Nanobody mutations against a dioxygenase small subunit

The target is the 3-phenylpropionate/cinnamic acid dioxygenase small subunit from Actinomycetes.

Target sequence: MPLSTADRLAIHELISLHGHLADDRRHDDLAELLTEDAAYDVSDFGLGTVRGLPALTDLFRTAPGDQPRGHHVTNVIVTEEPGLDDVARVRSKGIAVMADGRADTVGYDDEVVRTPAGWRIRRRKVVARS

Starting nanobody: QVQLQESGGGLVQAGGSLRLSCAASERSSSIKTVGWFRQAPGREREFLAQIRLSDGKGYYAESVKDRTTISRDNAKNTVYLEMNNLNADDTGIYFCAASKAGIPIFKAQYDYWGQGTQVTVSS

All structures and outcomes here are computed predictions, not measurements, and real binding may differ.

Problem: What does K32W, in the binder's CDR1, do to the starting design?

Solution: The mutant ranks higher and becomes the incumbent, the design that further mutations build on. Lysine has no consistent partner, whereas tryptophan rests against target P64 and G65. A flat ring probably suits this proline-glycine loop better than a flexible, charged chain.

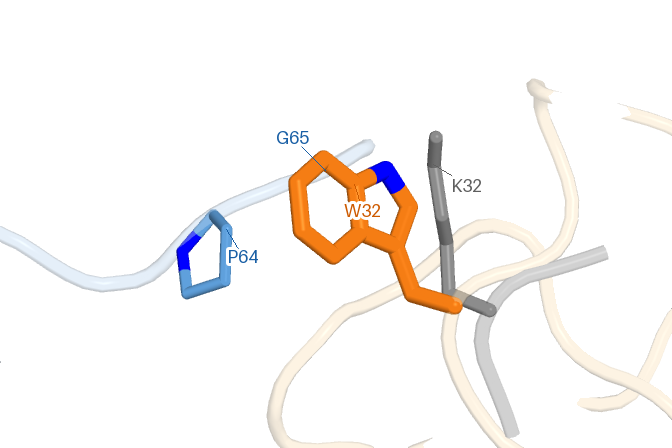
K32W beside target P64 and G65, with the old side chain gray, the new one orange and target residues blue. Each close-up shows one of several predicted models, with close polar atoms joined by dashes; the discussion ignores those that don't recur across predictions.

Problem: How does I105K in CDR3 compare with the incumbent?

Solution: Predicted affinity falls sharply. Isoleucine lies against target F45, but with lysine the model cannot place the binder reliably. Burying a charge beside that aromatic ring is the likely cost, and I105 stays.

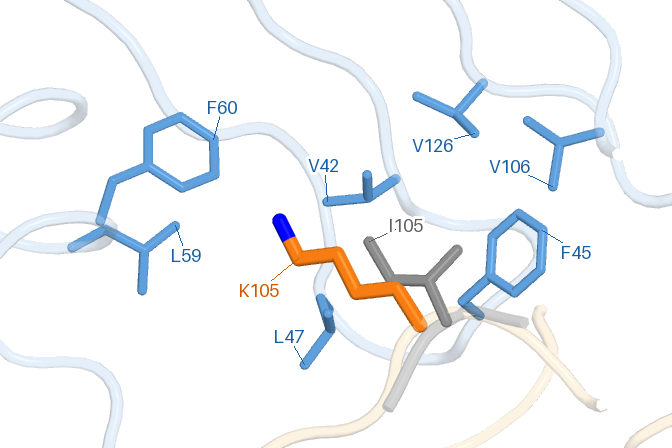
I105K overlaid on the incumbent's pose, near target V42, F45 and L47.

Problem: What follows from A101L in CDR3?

Solution: This mutant ranks far lower and is dropped. Alanine only grazes target P64, G65 and D66, and leucine leaves no dependable pose. There may be too little room beside this loop for a large, branched side chain.

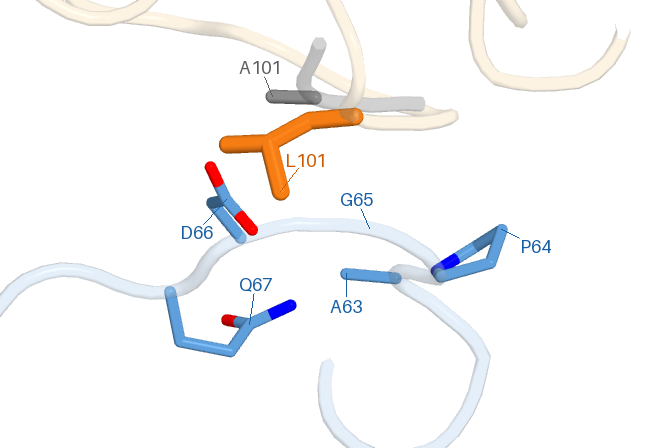
A101L beside target residues A63 to Q67.

Problem: How does Y59F in CDR2 fare?

Solution: It is expected to enhance affinity and is carried forward. Both rings sit against target G46 and L47, so the contacts do not explain the gain. Shedding the hydroxyl may suit this nonpolar patch.

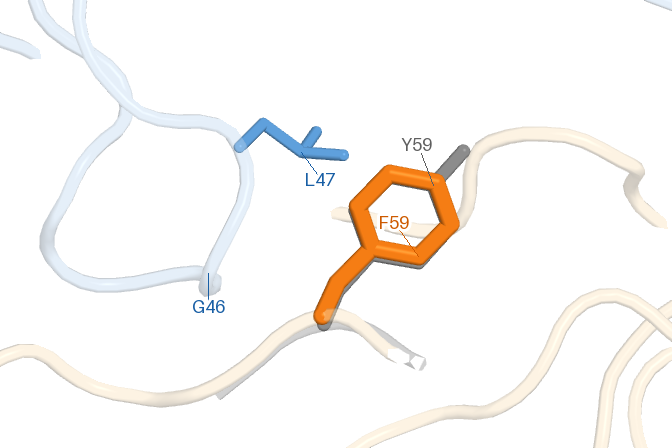
Y59F with target G46 and L47.

Problem: What happens when W32Y/F106N changes CDR1 and CDR3 together?

Solution: Predicted affinity rises, and both mutations enter the incumbent. Y32 keeps the ring contact with target P64 and G65. Like phenylalanine, N106 meets target A96, D104 and V106, but it gives up T105 and adds a hydrogen bond to the D104 backbone. Elsewhere, binder I103 leaves target L47, and binder K107 and A108 lose their backbone hydrogen bonds to target D104. This comparison alone cannot divide the credit between the mutations.

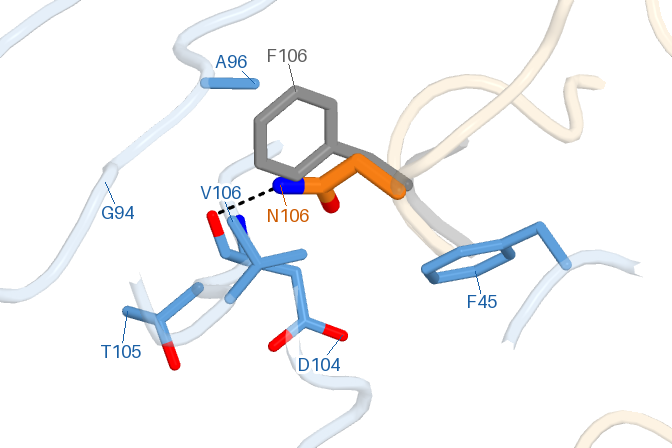
F106N near target A96, D104, T105 and V106.

Problem: What is the effect of K107W in CDR3?

Solution: By the model, the mutant is much less likely to bind, so K107 remains. Lysine lies against target D104 and forms a salt bridge with it, while tryptophan yields no trustworthy complex. The lost charge pairing, the added bulk or both could be responsible.

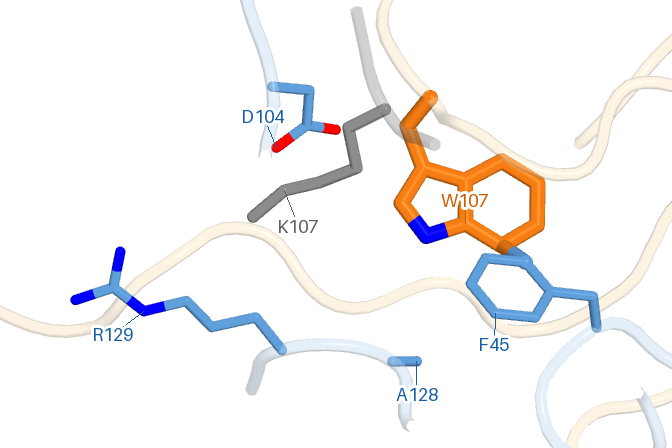
K107W with target F45, D104, A128 and R129.

Problem: Where does P104R, in CDR3, rank?

Solution: It ranks far below the incumbent and is discarded. Proline only brushes target F45, so lost contact hardly explains why the arginine mutant has no settled pose. Proline may hold CDR3 in shape, or arginine may not fit.

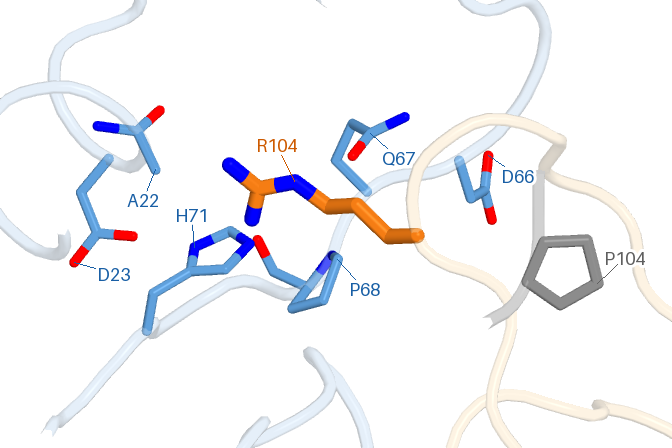
P104R overlaid on the incumbent's pose, near target D23, D66, Q67 and P68.

Problem: What does F59M do in CDR2?

Solution: It is expected to reduce affinity greatly, and F59 is retained. Methionine still reaches target G46 and L47, but binder E44 parts from target S130, and binder N106 from target V106. A rigid ring, as in phenylalanine or tyrosine, may steady the binder better than a flexible chain.

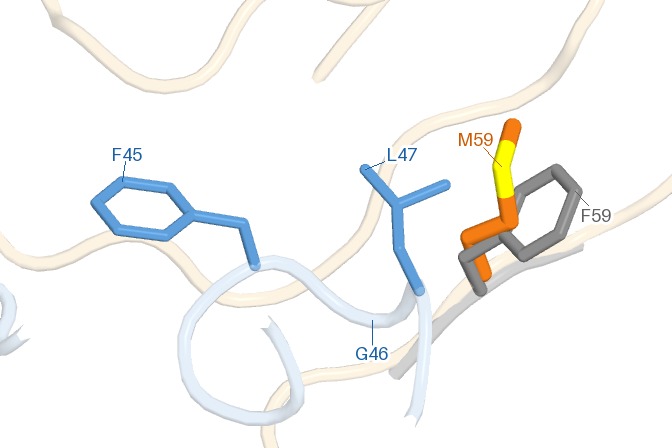
F59M beside target F45, G46 and L47.

Problem: How does the design respond to Q109Y in CDR3?

Solution: Predicted affinity drops steeply, so glutamine stays. Q109 nestles against target P68 and M98, whereas the tyrosine mutant cannot be positioned with confidence. Although these neighbors are nonpolar, the space beside them may not accommodate a ring.

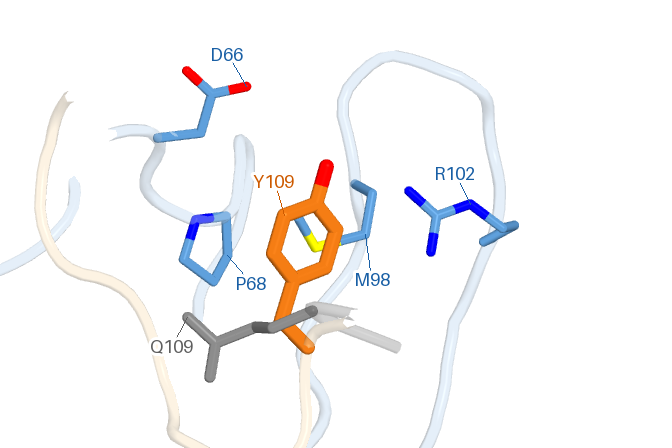
Q109Y overlaid on the incumbent's pose, with target D66, P68, M98 and R102.

Problem: What comes of A108S in CDR3?

Solution: The mutant ranks much lower and is set aside. Alanine tucks against target M98, A103 and D104, and its backbone hydrogen-bonds to target R102. Serine gives no reliable pose, perhaps because its hydroxyl would be buried without a partner.

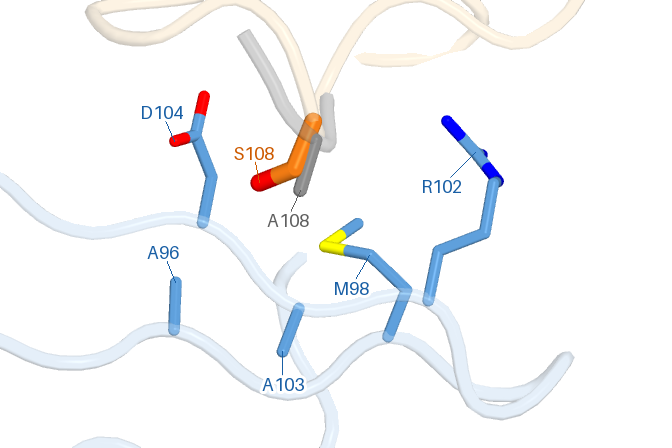
A108S among target A96, M98, R102, A103 and D104.

Problem: How does the CDR3 pair A101S/N106F compare with the incumbent?

Solution: Predicted affinity is about unchanged, and the incumbent stands. Where alanine skims the target loop, S101 hydrogen-bonds to the backbone of target D66. F106 loses asparagine's bond to the target D104 backbone but regains target T105. Binder K107 and A108 recover their backbone bonds to target D104, binder I103 reaches target F60, and A108 loses target A103. These gains and losses may cancel.

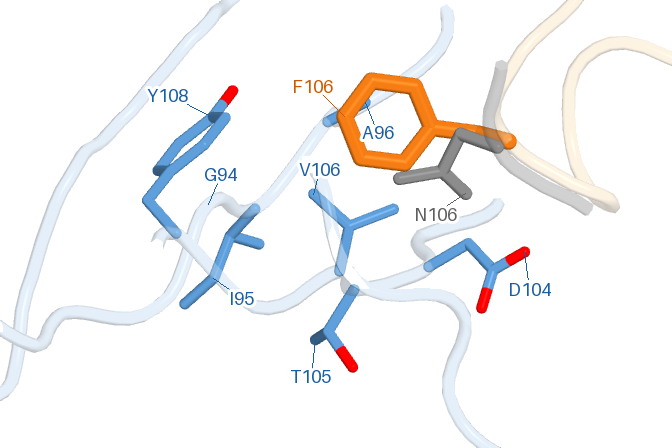
N106F, from A101S/N106F, near target A96, D104, T105 and V106.

Problem: What does N106F do alone?

Solution: It ranks lower, so N106 is kept. Phenylalanine again touches target T105 and restores the backbone bonds from binder K107 and A108, but these apparently do not make up for asparagine's bond to the target D104 backbone. This isolates a benefit from N106 and suggests that A101S offsets its loss in the paired mutant.

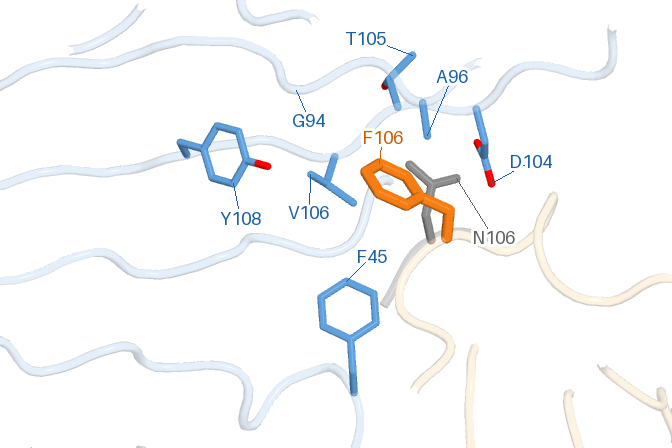
N106F with target F45, A96, D104, T105 and V106.

Problem: How does N106T fare at the same position?

Solution: The model makes binding far less likely, and the mutation is rejected. Threonine still touches target D104 but loses the bond to its backbone, along with target A96 and V106. Binder I103 regains target L47, while binder E44 leaves target S130. Threonine seems too short to supply either asparagine's hydrogen bond or phenylalanine's broad packing.

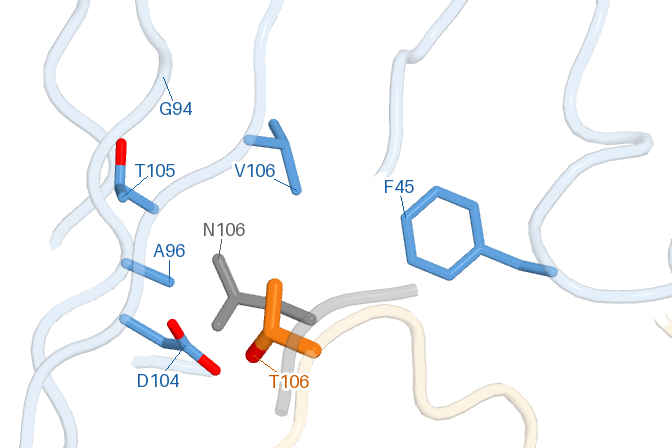
N106T near target A96, D104 and V106.

Problem: What results from Y32M/G102Y, in CDR1 and CDR3?

Solution: Predicted affinity falls a long way, and neither mutation is adopted. In the incumbent, Y32 covers target P64 and G65, and binder G102 hydrogen-bonds to P64, backbone to backbone. The mutant has no credible pose. That close approach may need glycine, but losing the ring at position 32 could also matter.

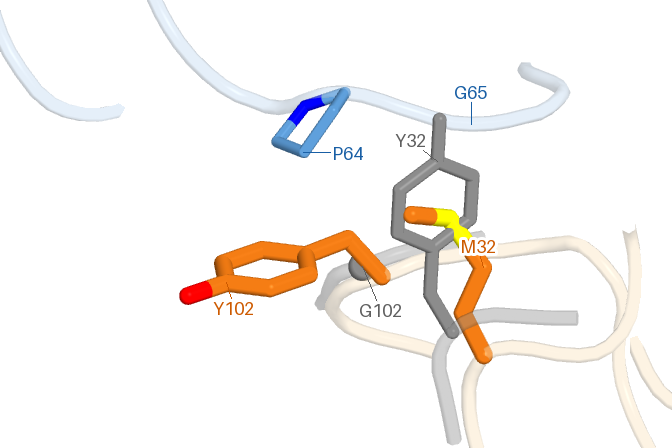
Y32M/G102Y beside target P64 and G65.

Problem: What is expected of Y110N in CDR3?

Solution: It is expected to reduce affinity severely, so Y110 stays. Tyrosine bonds to target R102 through its backbone, which asparagine could also do, yet the mutant's placement is uncertain. The contacts do not explain this; the ring may support the binder's own loop.

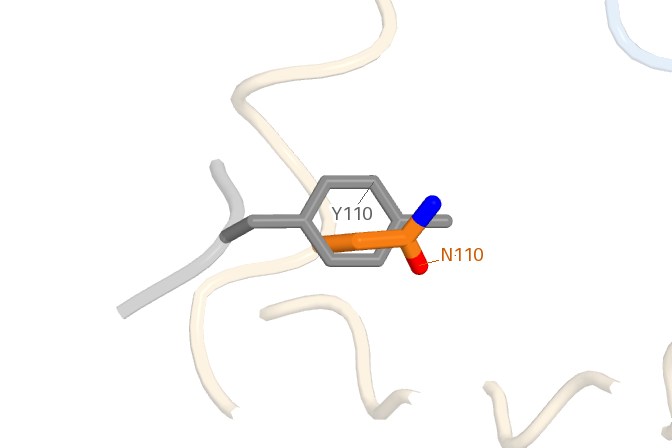
Y110N, with no target residue near enough to draw.

Problem: Where does I103V in CDR3 rank?

Solution: It ranks higher and becomes the incumbent. Valine and isoleucine both contact target L59 and A63, leaving the gain without an evident cause. The smaller side chain may fit more easily there.

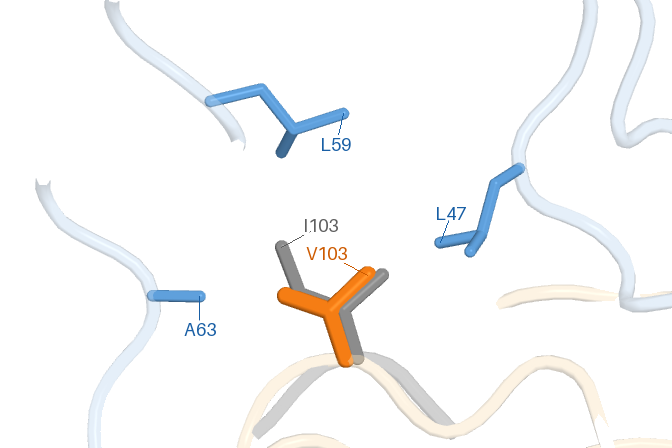
I103V with target L47, L59 and A63.

The best design overall carries K32Y/Y59F/I103V/F106N. It ranks far above the starting nanobody, and its interface is predicted with confidence.

Final sequence: QVQLQESGGGLVQAGGSLRLSCAASERSSSIYTVGWFRQAPGREREFLAQIRLSDGKGFYAESVKDRTTISRDNAKNTVYLEMNNLNADDTGIYFCAASKAGVPINKAQYDYWGQGTQVTVSS

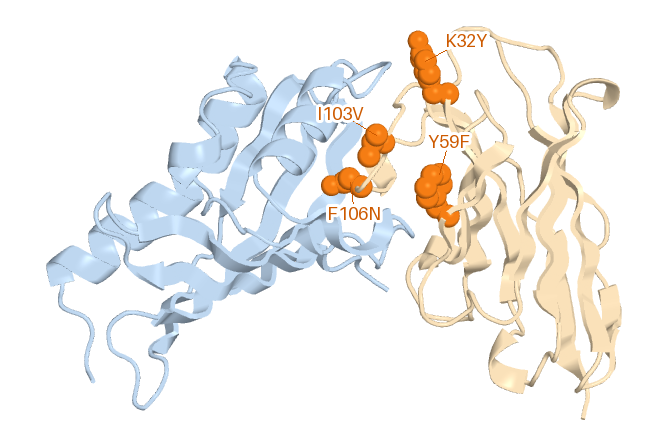
The final complex, with the target pale blue, the binder pale orange and side chains that differ from the start as orange spheres.

The predictions favor an interface carried mainly by CDR3. Along the target's strands, they prefer asparagine at binder position 106, bonded to the target D104 backbone, followed by lysine, alanine, glutamine and tyrosine at 107 to 110. Salt bridges join binder D111 to target R102 and framework E44 to target R129, though neither is tested by mutation.

At the target's P64 to D66 loop, the favored binder offers an aromatic ring at 32 and backbone hydrogen bonds from K100 and G102, with a small residue at 101. Nonpolar side chains suit the neighboring surface: valine at 103 against target L59 and A63, isoleucine at 105 against target V42 and F45, and phenylalanine at 59 against target G46 and L47.

In the binder, the predictions disfavor lysine at 105, arginine in place of P104, bulky replacements at 101, 107 or 109, threonine at 106 and serine at 108. They also weigh against giving up the ring at 59 or 110, and against the combination Y32M/G102Y.